# A nanobody against a replication initiator domain

The surface this nanobody covers combines two helical stretches, their neighbouring loops and the end of the target chain. The target is the replication initiator A N-terminal domain-containing protein from Lachnospiraceae.

Target sequence: MGLNYFYKHQAEQYSFIRIPKAMMTEDIFSSLSVEAKVLYGMLLDIMSNSQKDRWIDDKNRVFITYPINKIREDLGVSKGKAIECLQELEEIGLISKKHRGQGKPDFIYVKSFMVEPKVATNGF

Starting nanobody: EVQLVESGGGLVQAGGSLRLSCAASGRTFSIIKMGWFRQAPGKERTFVARIKWRSGSTYYADSVKGRFTISRDNAKNTVYLQMNSLKPEDTAIYYCAARVAGEDLTETIYWGQGTQVTVSS

A model of the two together, with the target as the first chain:
Amino acid sequence: MGLNYFYKHQAEQYSFIRIPKAMMTEDIFSSLSVEAKVLYGMLLDIMSNSQKDRWIDDKNRVFITYPINKIREDLGVSKGKAIECLQELEEIGLISKKHRGQGKPDFIYVKSFMVEPKVATNGF
Amino acid sequence: EVQLVESGGGLVQAGGSLRLSCAASGRTFSIIKMGWFRQAPGKERTFVARIKWRSGSTYYADSVKGRFTISRDNAKNTVYLQMNSLKPEDTAIYYCAARVAGEDLTETIYWGQGTQVTVSS
Repeated sequence: MGLNYFYKHQAEQYSFIRIPKAMMTEDIFSSLSVEAKVLYGMLLDIMSNSQKDRWIDDKNRVFITYPINKIREDLGVSKGKAIECLQELEEIGLISKKHRGQGKPDFIYVKSFMVEPKVATNGF
Repeated sequence: EVQLVESGGGLVQAGGSLRLSCAASGRTFSIIKMGWFRQAPGKERTFVARIKWRSGSTYYADSVKGRFTISRDNAKNTVYLQMNSLKPEDTAIYYCAARVAGEDLTETIYWGQGTQVTVSS
């Protein structure tokens, strides 16, 4: 079993975790760590593809669960780093969390975004 | 919300040095960049220097290049301005500024109260 080149006309063979391109290119997202940007992609994936971790509230809004231990494992980071990544996303409004109580994972609402055109202001 | 507190201003003779500090508190995970502006009496507030918070990339006004150095300490949420070879023309109120992403991805600029720097001949 070896590695292969990609060839012209080759069909796509992978599943993807998709990180919005704007998160990598737009200055407003420069406050986010690489790990936080990857985490956002993982959250979007759960929203789209998970049968057991995706719910709808009484206002028809989608929320998910993603326990800290699973985040830690999936990203290969410390517990502290996993918590910090969630805080980064929450501070700029990309997620909203509802605390459930001791021992229960928080409900996470993932927010979509549109990036506004940048207005030039003296290099700042 | 972010609060900014400057310190380190004062009176110094031409050719001297001074170091300004600005400590940020509040929503500090959302800081995009921090910087310094200055306002001389009767003049508009003008850009001095800025540092991008995560990358550390710096940018300076032409009038201060080679004399001023901006730096940061992410653990303390503090930005510094080292001012060397000071001239009377550098006399101004120096303001710390932070550009911060809001909860709805709007950007807001927060300002400190300012600290006076006076350079005597």

Numbering runs sequentially along each chain and follows no antibody scheme. All structures and binding effects here are inferred by computation, not observed in experiments. Each candidate changes the running best and is compared with it.

## The loops against the helices

What does R54F do in CDR2, where the arginine hydrogen-bonds to the backbone of target S31 and L32, touches L32 and S33, and forms a salt bridge with E88? Computed binding goes down. The ring rests on target S30 and S31, and binder R27 and F29 also lose contacts. Phenylalanine supplies neither charge nor side-chain hydrogen bonds, which this polar site probably needs.

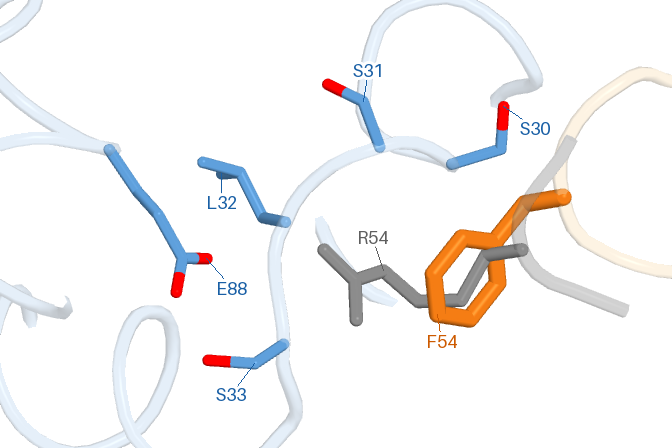
R54F near target S31, L32 and E88, with the old side chain gray, the new one orange and target residues blue. Only one of the repeated predictions is pictured each time, with dashes for its possible hydrogen bonds; the text goes by what most predictions agree on, which may be fewer bonds.

How does L105G fare in CDR3, where the leucine lies against target I28, F29, I92 and F113? It is predicted to weaken binding greatly, and no reliable bound arrangement emerges. Glycine likely leaves this hydrophobic patch uncovered and loosens the loop.

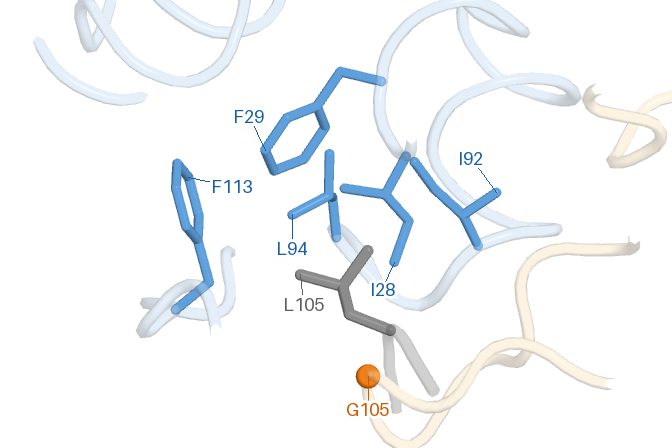
L105G, overlaid on the earlier pose, near target I28, F29, I92 and F113.

In CDR1, binder F29 touches target E84, Q87, E88 and E91, and its backbone hydrogen-bonds to E91. What follows from F29I? The modelled interaction gets stronger, and this candidate becomes the running best. Isoleucine keeps the packing against Q87, E88 and E91. Binder positions 29 and 30 lose their hydrogen bonds to E91, but binder R27 gains a salt bridge with it. The more compact side chain may let the loop settle better against the helix.

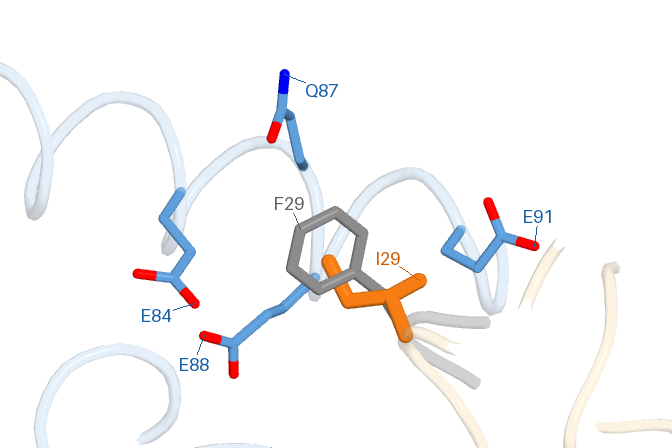
F29I beside target E84, Q87, E88 and E91.

## The target's tail and CDR2

CDR3's R99 touches the target's terminal F124 and hydrogen-bonds to its backbone. What is the effect of R99Y? Computed binding goes down sharply. Tyrosine still touches F124, but the hydrogen bond disappears, as does binder I109's contact there. Binder F47 now meets target G123 and F124. Arginine's polar hold on the chain end seems to matter more than added aromatic surface.

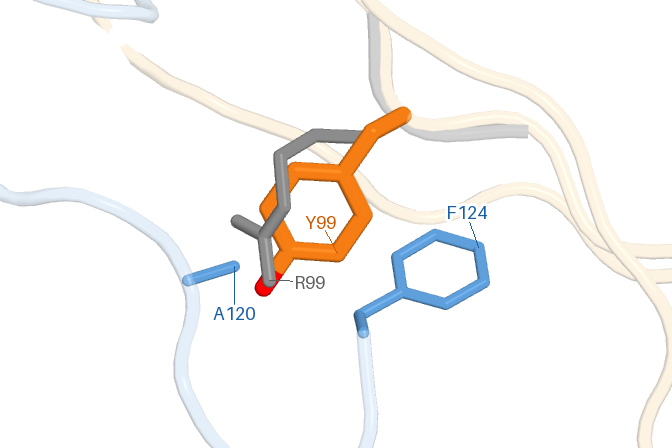
R99Y with target A120 and F124.

Does S55D matter, given that this CDR2 serine has no stable contact with the target? The candidate is predicted to bind more weakly. Aspartate makes no stable contact either, while binder R54 adds a hydrogen bond to the backbone of target S30. The contacts do not explain the loss.

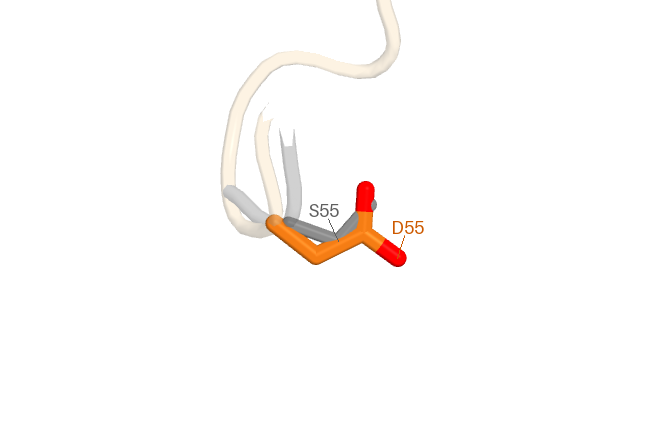
S55D, with no target residue close enough to be drawn.

What about Y59F, at a CDR2 tyrosine that only grazes target G123? Computed binding stays about level, so tyrosine remains. Phenylalanine sits more fully against G123, but neither this contact nor the missing hydroxyl appears to count for much.

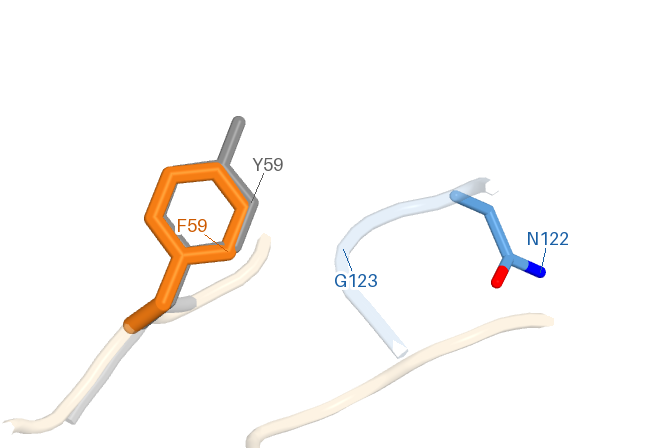
Y59F near target N122 and G123.

## The hydrophobic patch and its rim

With I29 in the binder, L105 touches target I28, F29, I92, L94 and F113 and shares a backbone hydrogen bond with I92. What does L105G do in this setting? The modelled interaction gets far weaker, again without a dependable pose. The same result in both backgrounds suggests that this leucine anchors the interface.

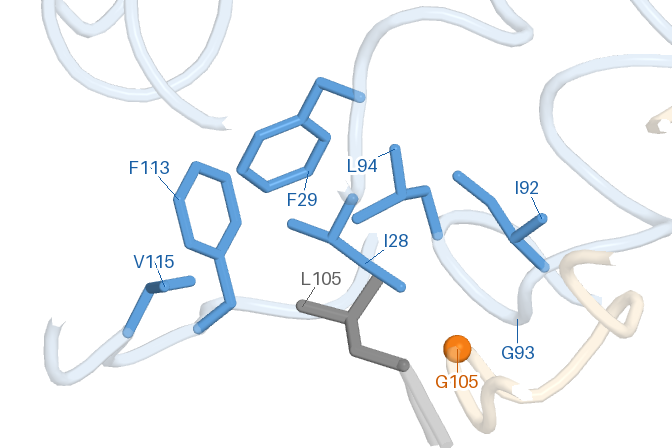
L105G, overlaid on the earlier pose, with target I28, F29, I92, L94 and F113.

K52 in CDR2 forms a salt bridge with target D27. How does K52Q compare? It is predicted to strengthen binding and is carried forward. Glutamine hydrogen-bonds to D27 instead. Binder K33 also pairs with that aspartate, so a neutral partner may satisfy it without crowding positive charges together.

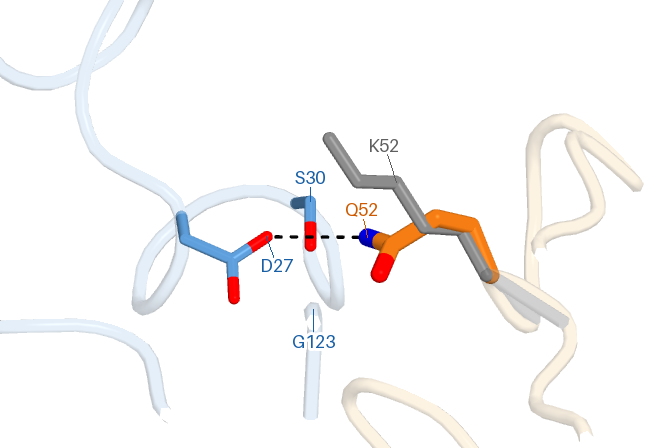
K52Q near target D27, S30 and G123.

What happens with S30L in CDR1, where the binder's serine now only brushes target S31 and I92? Computed binding goes up, and the change joins the running best. Leucine nestles against target S31, E88, E91 and I92. Binder E103 and D104 gain backbone hydrogen bonds to target E91 and I92, respectively, although binder R54 loses its bond to target L32. The larger side chain probably fills spare room and helps seat CDR3.

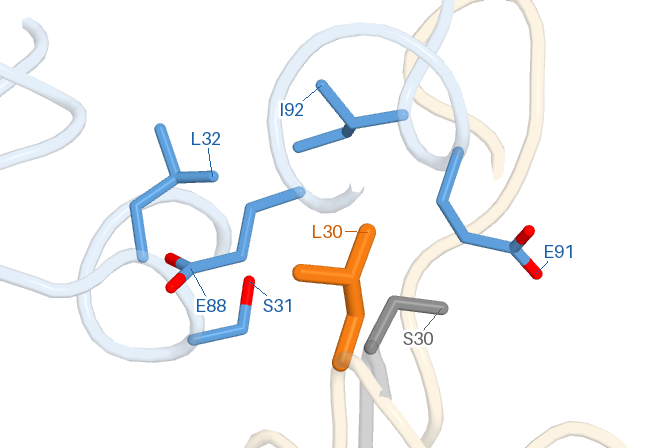
S30L among target S31, L32, E88, E91 and I92.

## From the tail to CDR1

Binder R99 still touches target F124 and bonds to its backbone. How does R99Y behave alongside Q52 and L30? This candidate is predicted to bind more weakly. Tyrosine again keeps the packing without the hydrogen bond. Binder I109 loses contact with F124, and binder L105 with target I28. Once more, the polar link looks important.

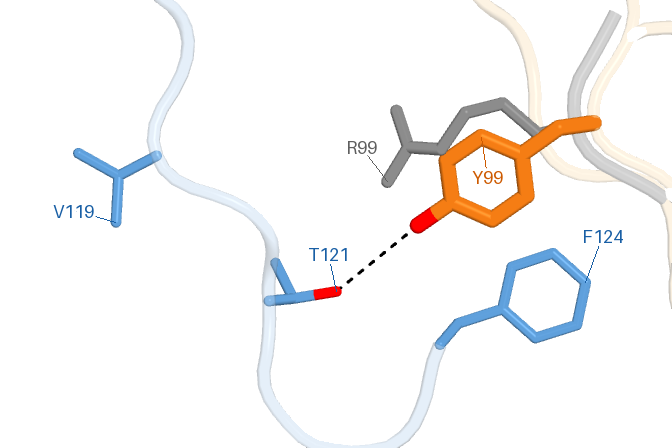
R99Y with target V119, T121 and F124.

Binder I29 lies against target Q87, E88 and E91. What comes of I29V? Computed binding goes down steeply. Valine, just one carbon smaller, makes only glancing contact with E91. Given isoleucine's earlier advantage over phenylalanine, this site appears to need a close match in size and shape.

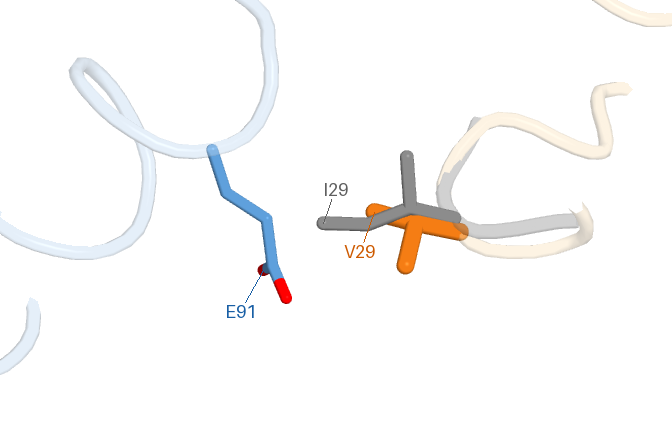
I29V near target E91, with the earlier binder overlaid on the new pose.

CDR1's I32 rests on target D27 and I28. What does its isomer do in I32L? The modelled interaction gets much weaker. Leucine touches target I28 and S31 but leaves D27, and binder A101 loses its contact with I28. Moving the side chain's branch point likely disturbs the packing between CDR1, CDR3 and the target.

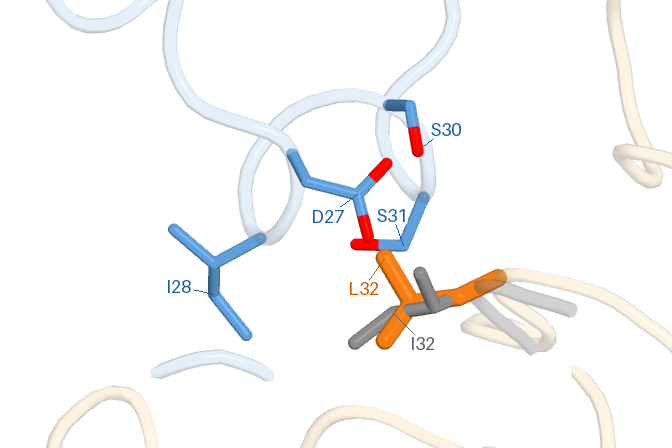
I32L beside target D27, I28, S30 and S31.

## CDR3 beside target I28 and F124

Binder E107 leans against target I28. Where does E107I lead? It is predicted to weaken binding. Isoleucine touches the same residue, so the contacts offer no clear explanation. An acidic group may simply suit this position better than a hydrocarbon.

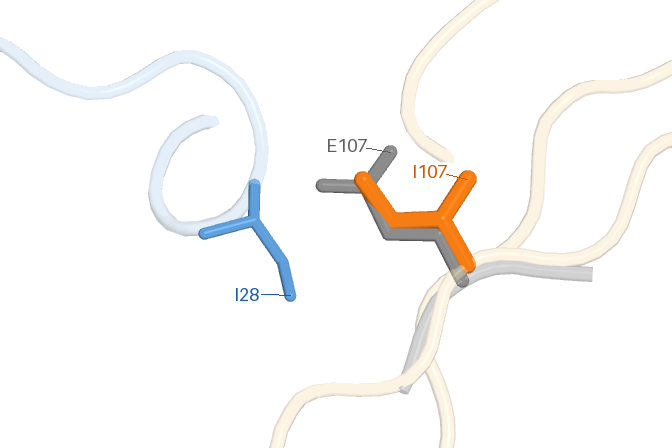
E107I next to target I28.

How does I109M fare, where the binder's isoleucine touches target F124? The modelled interaction is essentially unchanged, and isoleucine stays. Methionine keeps the contact, suggesting that either hydrophobic shape can serve here.

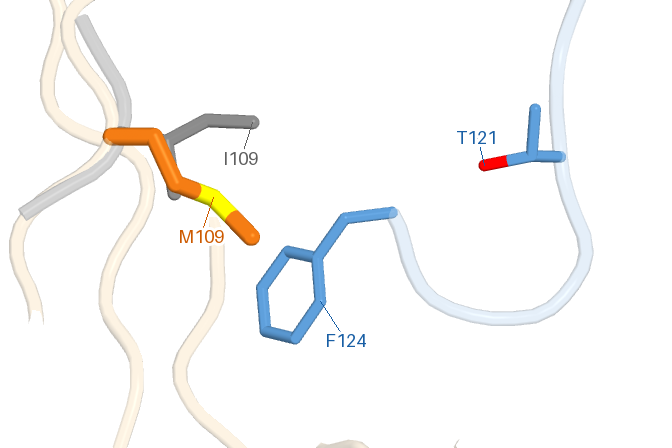
I109M near target T121 and F124.

What does E107D do to the binder glutamate that rests on target I28? Computed binding holds about steady, so the change is not kept. Aspartate leaves I28 and forms a salt bridge with target K118, while binder L105 also loses contact with I28. The new charge pair may offset the lost packing.

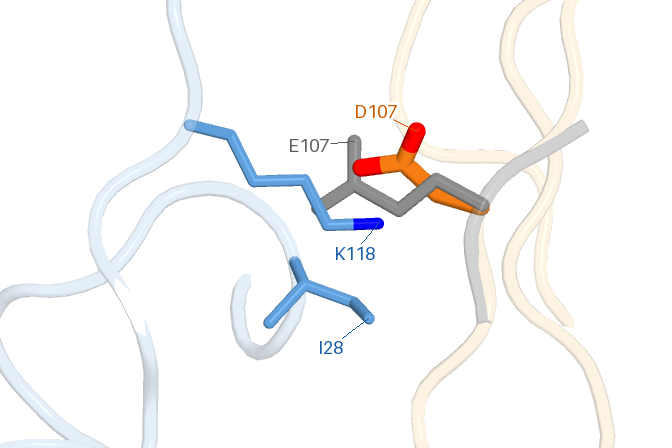
E107D with target I28 and K118.

## What this surface asks of a binder

The best design overall carries F29I+S30L+K52Q. It is predicted to bind far more tightly than the starting nanobody, and its interface is modelled with confidence.

Final nanobody: EVQLVESGGGLVQAGGSLRLSCAASGRTILIIKMGWFRQAPGKERTFVARIQWRSGSTYYADSVKGRFTISRDNAKNTVYLQMNSLKPEDTAIYYCAARVAGEDLTETIYWGQGTQVTVSS

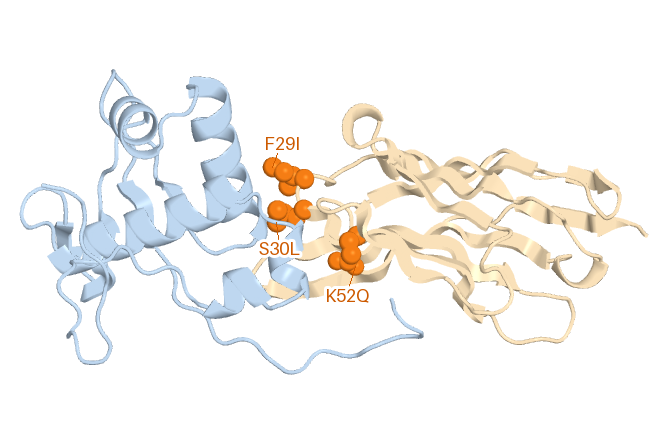
The whole final complex, with the target pale blue, the binder pale orange and side chains that differ from the start as orange spheres.

The predictions favor a hydrophobic centre with carefully matched shapes. Leucine at binder 105 covers target I28, F29, I92 and F113, and isoleucine at binder 32 meets target D27 and I28. Isoleucine at binder 29 and leucine at 30 fit against the target helix bearing E88 and E91.

Around that centre, they favor polar partners: arginine at binder 54 for target E88 and the nearby backbone, arginine at 99 for the backbone of target F124, and glutamine at 52 for target D27. Binder 107 does better with an acidic residue than with isoleucine, while 59 and 109 tolerate the conservative changes tried.

For predicted binding, the changes to avoid in the binder are stripping the side chain from 105, shrinking I29, shifting the branch of I32, putting aromatic rings in place of R54 or R99, and introducing aspartate at 55.